Nanobody mutants against dynein light chain Tctex-type 1

The target is dynein light chain Tctex-type 1 from bdelloid rotifers (Bdelloidea), and the binder is a nanobody (VHH) of 125 residues.

Target sequence: MSVEHSHDLVNMECFDVTYTTDIIRKIVEDILNKNQFNSENIDKWSRQIVDSCQKSLSEIYNSFKTIITTMIIPKNDENIHIGNACLWDYQIDGSTIIKWENDSMYCVVSAFALSLSSTT

Starting nanobody: QVQLQESGGGLVQAGGSLRLSCTTSGFIYHPPILSWFRQAPGEEREFVGAINYFRSRIYYADSVKGRFTISRDNAKNTFYLQMNSLKTEDTAVYYCAAMKRVSRSVYDESEYDYWGQGTQVTVSS

Modelled complex:
């Protein structure tokens, strides 16, 4: 067998935007959906969201470094615009930004996974 | 409690077709990789094929490529092995397996976290 796996067919070690987005959305829903915005709870909710996302994503992407950020913002008349830029291995590494809302607040979660895999 | 359960095995004549199903339950979120393995009597368990969550990547063992097709229905928590042009050497117990992580080592049975009980497929001449 060659030193390098010769076909794209066996490479399932890559970031999946849809899969990751679905997981993060479920976590945010489970923590925030039945709550109203409350500035006293932002720290608690942010920690819960980041910790749960990191636990789930680090298990799935255990050969990757993962970065999770979140913002919880009260709803007003203003729009929220989020962007990022990444220079990496676009076929393996990836990111997703989830913009979630209920009646009283927005929650934005950004997730990044960068492969640590190396040839040996 | 995670469970995988195969169904659809049976006796079929060579050249025939059979469709296996694997139903998954108890996962907090869908497994990123699902696979079929098989084991003939007196042999080691061998990889048949794997499919990822979004069905964009599907890999088959060379011995079944072109004859077997894997598909996945995440809404029903079920994935399938369609076996066509069956040969007597396809006789085996077929297992479904799930991996909780993305991996390059989909052919390695030691990488899989959960296994079904198996379903017998017998191909007669």
């Amino acid at each position: 067998m060659s030193v390098e796996h010769s076909h794209d067919l066996v490479n399932m070690e890559c970031f999946d935007v849809t899969y990751t987005t679905d997981i993060i959305r479920k976590i945010v829903e489970d923590i925030l959906n039945k709550n109203q915005f409350n500035s006293e709870n932002i720290d608690k909710w942010s920690r819960q969201i980041v910790d749960s996302c990191q636990k789930s994503l680090s298990e799935i992407y255990n050969s990757f470094k993962t970065i999770i950020t979140t913002m919880i913002i009260p709803k007003n008349d203003e729009n929220i615009h989020i962007g990022n830029a990444c220079l990496w291995d676009y076929q393996i590494d990836g990111s997703t930004i989830i913009k979630w809302e209920n009646d009283s607040m927005y929650c934005v979660v950004s997730a990044f996974a960068l492969s640590l895999s190396s040839t040996t | 409690q995670v469970q995988l359960q195969e169904s659809g095995g049976g006796l079929v004549q060579a050249g025939g077709s059979l469709r296996l199903s694997c139903t998954t339950s108890g996962f907090i979120y869908h497994p990123p990789i699902l696979s079929w393995f098989r084991q003939a009597p007196g042999e080691e368990r061998e990889f048949v094929g794997a499919i990822n969550y979004f069905r964009s990547r599907i890999y088959y063992a060379d011995s079944v490529k072109g004859r077997f097709t894997i598909s996945r229905d995440n809404a029903k928590n079920t994935f399938y092995l369609q076996m066509n042009s069956l040969k007597t050497e396809d006789t085996a117990v077929y297992y479904c397996a799930a991996m909780k992580r993305v991996s390059r080592s989909v052919y390695d049975e030691s990488e899989y976290d959960y296994w079904g009980q198996g379903t017998q497929v017998t191909v007669s001449s």

Numbering runs sequentially along each chain and follows no antibody scheme. Target residues are marked as such, and all others belong to the nanobody.

The site combines loops and helices. A target loop presents Val10, Asn11, Met12, Glu13, Cys14 and Asp16, and leads into a helix bearing Thr18, Tyr19, Asp22 and Ile23. A second target helix supplies Glu59 and Ile60, with Tyr61 just beyond it. Of the nanobody's three binding loops, CDR1 lies mainly against the first helix, CDR2 spans that helix and the loop before it, and CDR3 reaches from that loop to the second helix.

Nothing here is measured in a lab: structures and outcomes alike are computed predictions. Each mutant is built on and compared with the baseline, the best design so far.

Mutant 1. His30Ser in CDR1 and Ser105Tyr in CDR3 together improve the modelled interface. Residue 30 hydrogen-bonds to target Tyr19 through its backbone, which serine does just as histidine does. Neither serine nor tyrosine at 105 holds a lasting contact in this comparison. Elsewhere, Tyr29 leaves target Ser56 and Lys100 loses its salt bridge to target Glu59. The contacts do not explain the gain, and neither edit can be credited alone. Both enter the baseline.

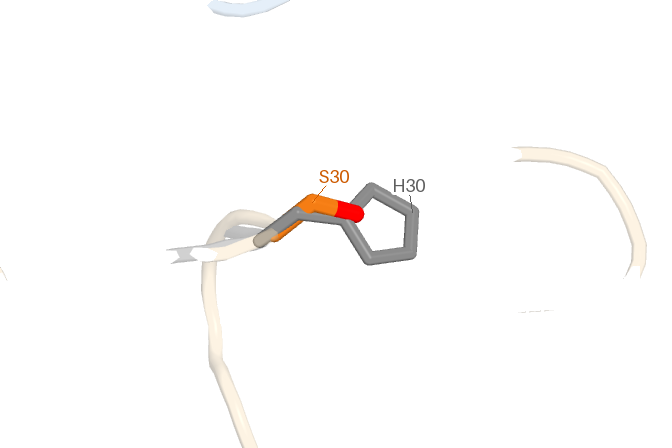
His30Ser, with no target residue near enough to draw; close-ups show the old side chain in gray, the new one in orange and target residues in blue. These views use one predicted model apiece and draw its polar contacts as dashes; some don't hold up in repeat predictions, and the text doesn't count them.

Mutant 2. With Tyr53Trp in CDR2 and Tyr107Gly in CDR3, the modelled interface is essentially unchanged. Tyr53 rests against target Thr18 and Tyr19 and hydrogen-bonds to target Asp22. Tryptophan, aromatic but without the hydroxyl, keeps only the contact with target Tyr19. Position 107 stays at the fringe, grazing target Ser6 and, as glycine, target Val10 too. Gains elsewhere may offset the losses: Tyr59 bonds to the backbone of target Asn11, and Lys100 regains its salt bridge. The baseline stands.

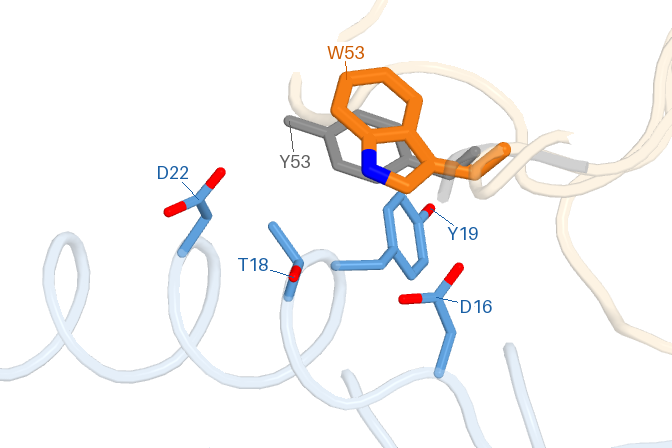
Tyr53Trp beside target Asp16, Thr18, Tyr19 and Asp22.

Mutant 3. Tyr53Leu is paired with Val102Ala in CDR3, and the modelled interface deteriorates sharply. The nanobody cannot be placed reliably, so only the old contacts are available to interpret. Val102 sits against target Glu13 and Tyr61 while its backbone hydrogen-bonds to that of target Ile60. Alanine offers less nonpolar surface there, and leucine at 53 has neither a ring for target Tyr19 nor a hydroxyl for target Asp22. Either loss could be responsible, and both edits are dropped.

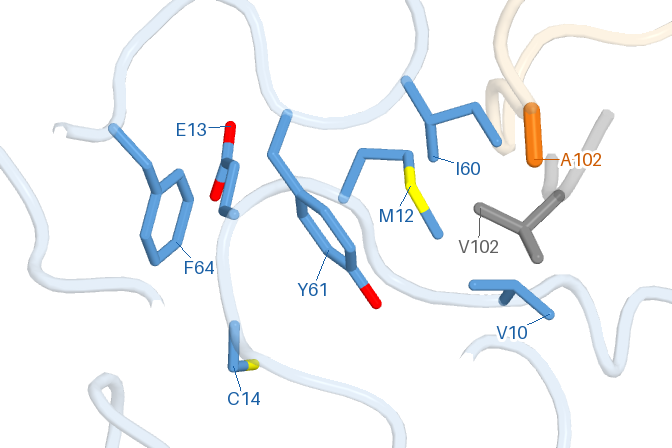
Val102Ala among target Met12, Glu13, Cys14, Ile60, Tyr61 and Phe64.

Mutant 4. Val102Leu alone makes the modelled interface deteriorate severely. Leucine keeps valine's contacts and backbone bond, and also leans on target Ile60. Further away, Tyr29 gains target Ile27 and Ser56, but two hydrogen bonds to the target backbone disappear: from Arg57 to target Gln91, and from the Ser103 backbone to target Glu13. One inference is that compact, beta-branched valine fits this spot, whereas the longer leucine shifts the neighbouring backbone. Added nonpolar contact need not mean a better fit. Val102 stays.

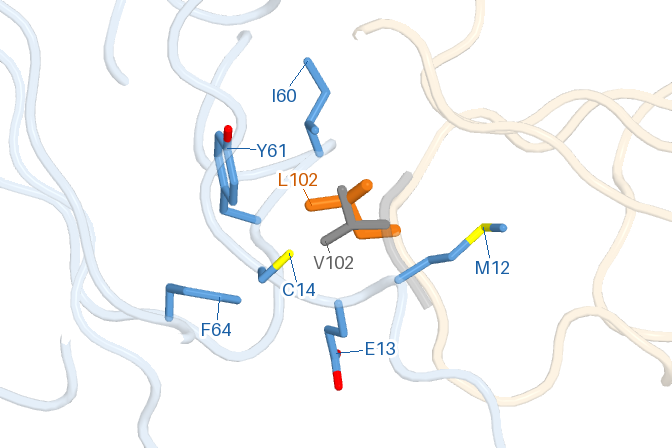
Val102Leu with target Met12, Glu13, Cys14, Ile60, Tyr61 and Phe64.

Mutant 5. Ser30Asn comes with Asn52Asp in CDR2, and the modelled interface deteriorates greatly. No dependable pose emerges. In the baseline, Ser30 bonds through its backbone, which asparagine could also do, and Asn52 just brushes target Met12 and Asp16. Aspartate at 52 would put a negative charge near target Asp16, so repulsion is plausible, though the pair does not isolate it. Neither edit is kept.

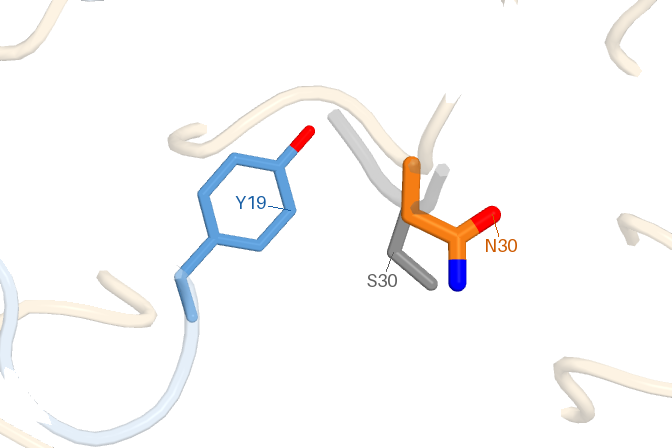
Ser30Asn next to target Tyr19.

Mutant 6. The adjacent CDR2 edits Tyr53Leu and Phe54Ile bring a large deterioration of the modelled interface. The mutant's placement is uncertain. In the baseline, Phe54 lies against target Thr18 and bonds through its backbone to target Asp16, while Tyr53 engages the first helix. The edits remove both rings and the tyrosine hydroxyl, and beta-branched isoleucine may also constrain the loop. Tyr53Leu is shared with mutant 3, which makes it a suspect without proving the case. The baseline is retained.

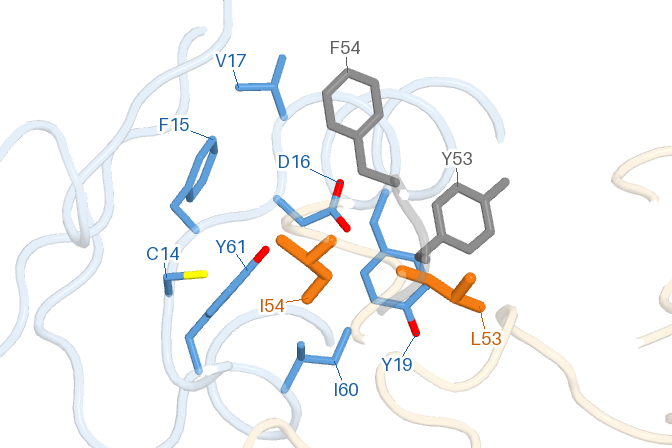
Phe54Ile and Tyr53Leu laid onto the baseline's pose, near target Cys14, Phe15, Asp16, Val17 and Tyr19.

Mutant 7. Tyr107Arg leaves the modelled interface about level. Tyrosine only grazes target Ser6, and arginine finds no consistent partner. The salt bridge from Lys100 to target Glu59 returns without evident benefit. Since it is also lost during the improvement in mutant 1, this charge pair seems to count for little. Tyr107 remains.

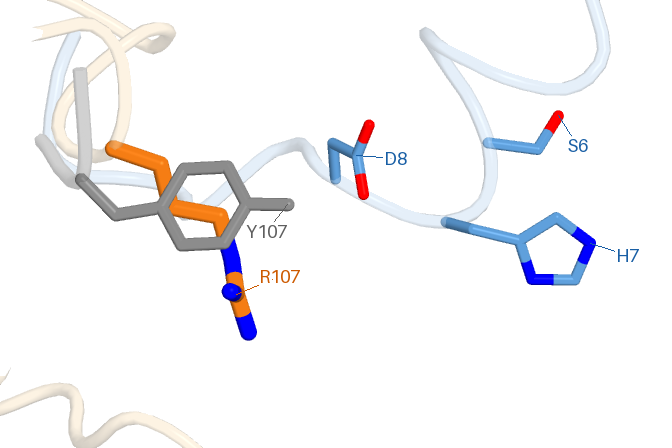
Tyr107Arg near target Ser6, His7 and Asp8.

Mutant 8. Under Ser30Trp and Tyr107Asn, the modelled interface holds roughly steady. Tryptophan keeps the backbone bond to target Tyr19 despite its bulk. Asn107 engages more than tyrosine does, bonding to the backbone of target Asp8 and touching target Val10. Arg104 and Val106 add backbone bonds to target Val10, and Val106 also settles against it. These additions bring no clear gain, perhaps because ordering a stretch near the target's N-terminus has a cost of its own. The edits are not carried forward.

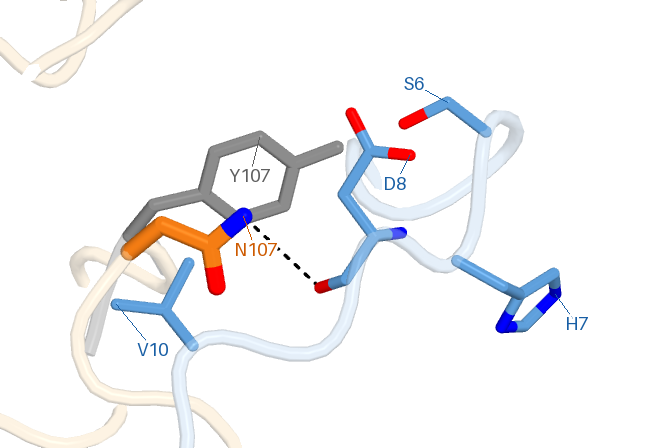
Tyr107Asn with target Ser6, His7, Asp8 and Val10.

Mutant 9. Tyr105Arg makes no appreciable difference to the modelled interface. Neither side chain holds a persistent contact here, and the other contacts stay as they are. Exchanging an aromatic ring for a positive charge with so little effect suggests a position largely exposed to solvent. The baseline keeps Tyr105.

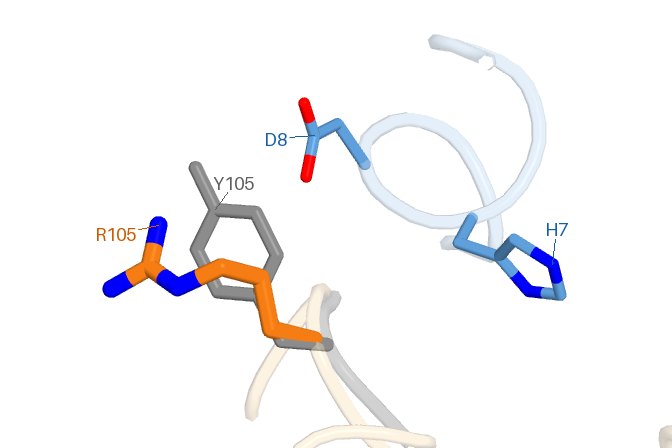
Tyr105Arg near target His7 and Asp8.

Mutant 10. When Pro32Thr in CDR1 joins Arg101Phe in CDR3, the modelled interface deteriorates steeply. The prediction settles on no trustworthy arrangement. In the baseline, Pro32 lies against target Tyr19 and Arg101 against target Ile60. Proline pairs well with aromatic rings and stiffens a loop, and threonine may lose both benefits. Phenylalanine is nonpolar, but its rigid ring may not follow the path of arginine's flexible chain. The two effects cannot be separated, and both edits are discarded.

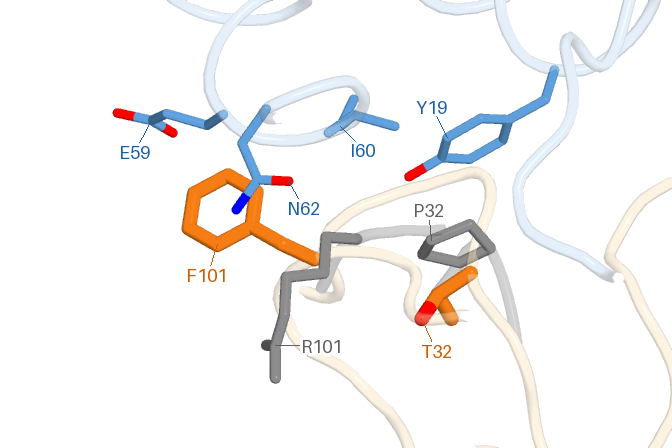
Arg101Phe and Pro32Thr laid onto the baseline's pose, with target Tyr19, Glu59, Ile60 and Asn62.

Mutant 11. Lys100Val and Arg101Ile, neighbours in CDR3, make the modelled interface deteriorate heavily. There is no reliable pose from which to read new contacts. Baseline Lys100 only skims target Glu59 and Ile60, while Arg101 rests on the latter. The edits remove two positive charges near an acidic residue and put two beta-branched side chains directly before Val102. Altered charge or loop shape could each account for the result. The baseline is unchanged.

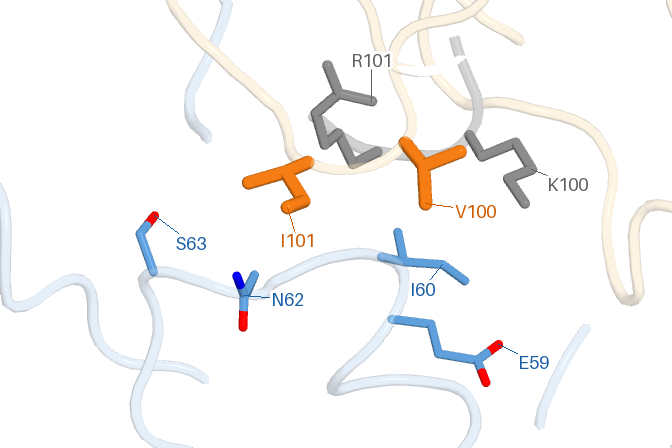
Arg101Ile and Lys100Val beside target Glu59, Ile60, Asn62 and Ser63.

Mutant 12. With Asn52Tyr and Val102Asn, the modelled interface deteriorates by a wide margin. The nanobody's position is unresolved. Tyrosine may crowd the space by target Met12 and Asp16, which Asn52 touches only lightly. Asparagine at 102 brings a polar amide to the spot where valine meets target Tyr61 with a nonpolar surface. This agrees with a preference for valine, although either edit could do the damage. Neither is adopted.

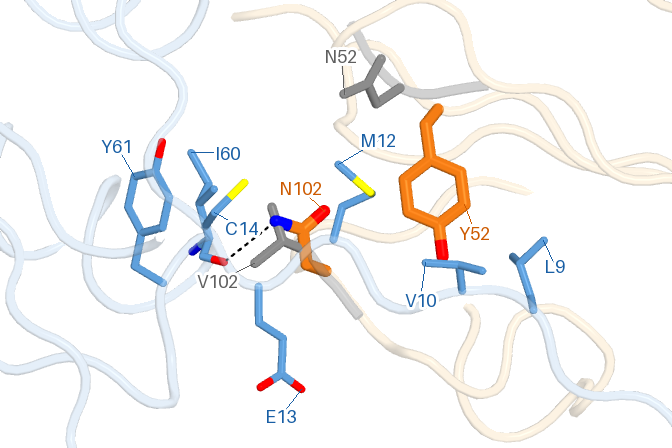
Val102Asn and Asn52Tyr with target Val10, Met12, Glu13, Cys14, Ile60 and Tyr61.

Mutant 13. Pro31Val in CDR1 is paired with Arg104Asn in CDR3, and the modelled interface improves. Residue 31 only brushes target Tyr19 in either form. Arg104 lies along target Asn11 and Glu13 and forms a salt bridge with the latter. The shorter Asn104 instead touches target Val10 and Glu13 and hydrogen-bonds to the backbone of target Met12 and Glu13. Ser103 loses its backbone bond to target Glu13, but CDR2 gains contacts: Asn52 with target Met12, Tyr53 with target Asp22, and Arg57 with target Asn11. A short amide bonding to the main chain may seat the loop better than a flexible charge pair, though Val31 could also contribute. Both edits enter the baseline.

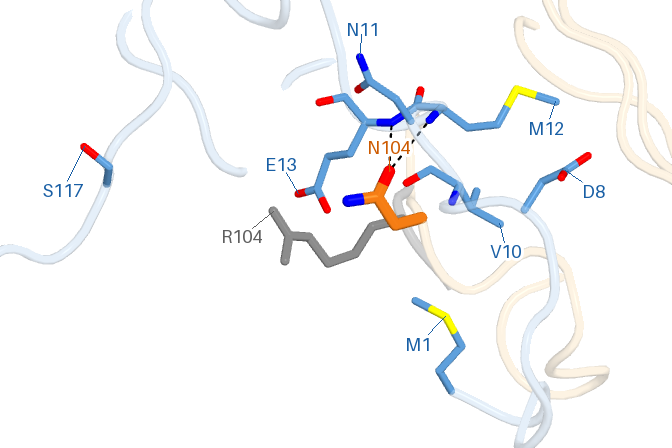
Arg104Asn beside target Asp8, Val10, Asn11, Met12 and Glu13.

Mutant 14. Arg57Ser in CDR2, combined with Val102Ala, causes the modelled interface to deteriorate drastically. No credible pose is obtained. Arg57 stretches along target Asn11 and Cys14 and bonds to the backbone of the former, a reach that serine probably lacks. Alanine again trims the side chain facing target Glu13 and Tyr61. Because Val102Ala also appears in mutant 3, this result cannot establish that Arg57 is essential. Both edits are dropped.

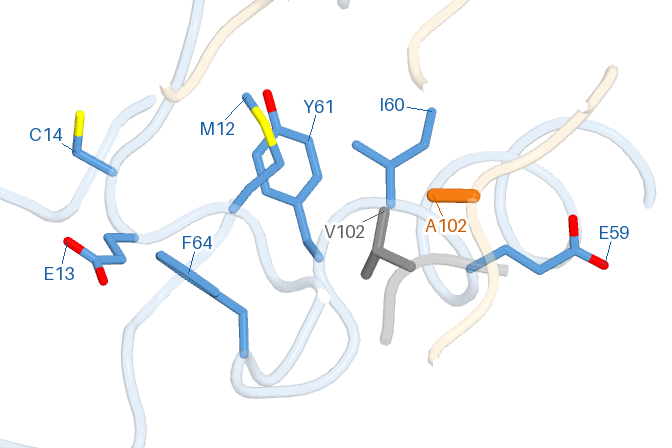
Val102Ala with target Met12, Glu13, Cys14, Glu59, Ile60 and Tyr61.

Mutant 15. With Ser30Met alone, the modelled interface deteriorates. The backbone bond to target Tyr19 persists, and the losses lie in other loops, where Arg57 leaves target Cys14 and Tyr107 leaves target Val10. Bulk alone is an unconvincing reason, since tryptophan is tolerated here in mutant 8. The local contacts leave the result unexplained, and Ser30 stays.

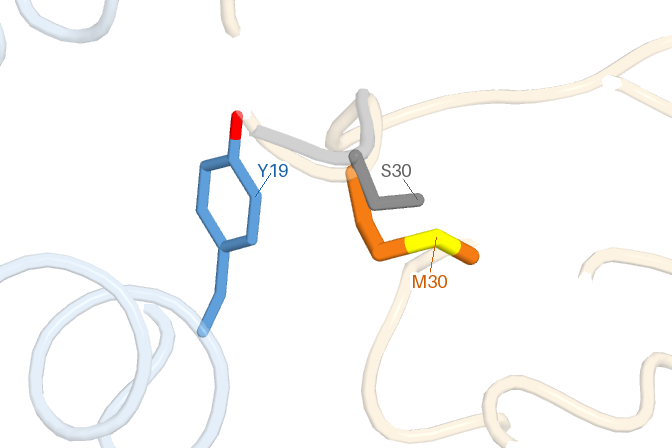
Ser30Met next to target Tyr19.

Mutant 16. With Phe54Ser alone, the modelled interface improves. Serine gives up the ring's contact with target Thr18, keeps the backbone bond to target Asp16, and adds a side-chain hydrogen bond to the same aspartate. Pro32 also gains target Ile60, while Arg57 loses target Cys14. A small hydroxyl probably suits this acidic spot better than a large hydrophobic ring, since backbone and side chain can then hold the aspartate together. Ser54 joins the baseline.

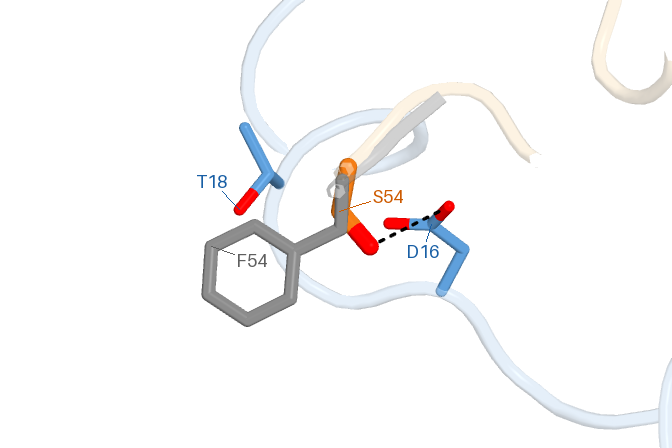
Phe54Ser with target Asp16 and Thr18.

Mutant 17. Tyr53Leu comes with Asn104Arg, and the modelled interface deteriorates strongly. Leucine retains target Tyr19 but loses target Thr18 and Asp22, including the hydrogen bond. Arginine restores the salt bridge to target Glu13 at the expense of asparagine's close contacts and bonds to the target backbone. Tyr29 shifts from target Ile23 to target Tyr19, Ala50 replaces Asn52 against target Met12, and Tyr59 loses its bond to target Asn11. Both edited positions give up hydrogen bonds, so both may contribute. Neither edit is kept.

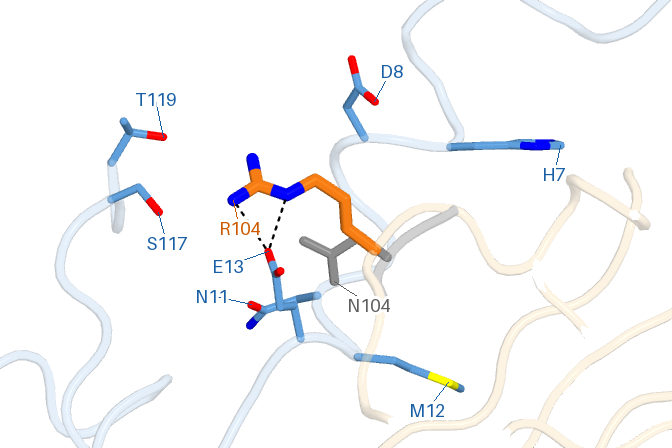
Asn104Arg near target His7, Asp8, Asn11, Met12 and Glu13.

The best design overall is mutant 16, which carries His30Ser, Pro31Val, Phe54Ser, Arg104Asn and Ser105Tyr. Its modelled interface is greatly improved over the start and is predicted with confidence.

Final nanobody: QVQLQESGGGLVQAGGSLRLSCTTSGFIYSVPILSWFRQAPGEEREFVGAINYSRSRIYYADSVKGRFTISRDNAKNTFYLQMNSLKTEDTAVYYCAAMKRVSNYVYDESEYDYWGQGTQVTVSS

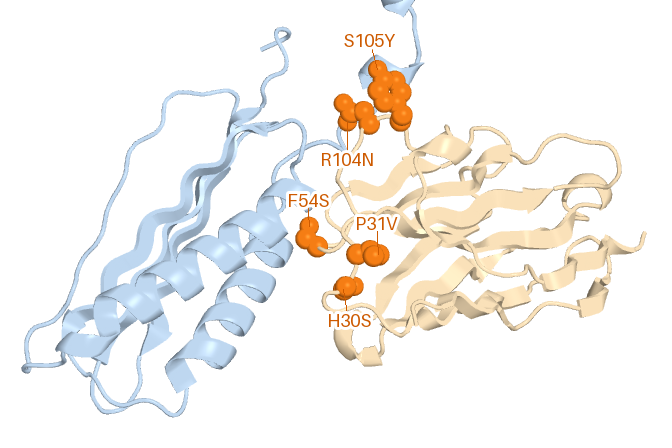
The whole final complex, with the target in pale blue, the nanobody in pale orange and the side chains that differ from the start as orange spheres.

The predictions favor a binder that hydrogen-bonds to the backbone of target Asn11, Met12 and Glu13 while covering the nonpolar side chains nearby. Asn104, Arg57 and Tyr59 supply those bonds, and Ile33, Asn52, Arg57, Tyr59 and Val106 surround target Met12. On the helices, Tyr29 meets target Ile23, Lys26 and Ile27, Pro32 bridges target Tyr19 and Ile60, and Arg101 also rests on target Ile60.

The clearest preferences come from single edits: compact valine over leucine at 102, serine over phenylalanine at 54 beside target Asp16, and serine over methionine at 30. Paired edits point, less certainly, to an aromatic residue at 53, where tyrosine also bonds to target Asp22, and to a short amide at 104. Positions 105 and 107 tolerate quite different side chains. The predictions argue against replacing Val102 or placing leucine at 53, and they suggest caution with Pro32, Asn52, Arg57, Lys100 and Arg101, each changed only within pairs that make the modelled interface deteriorate sharply.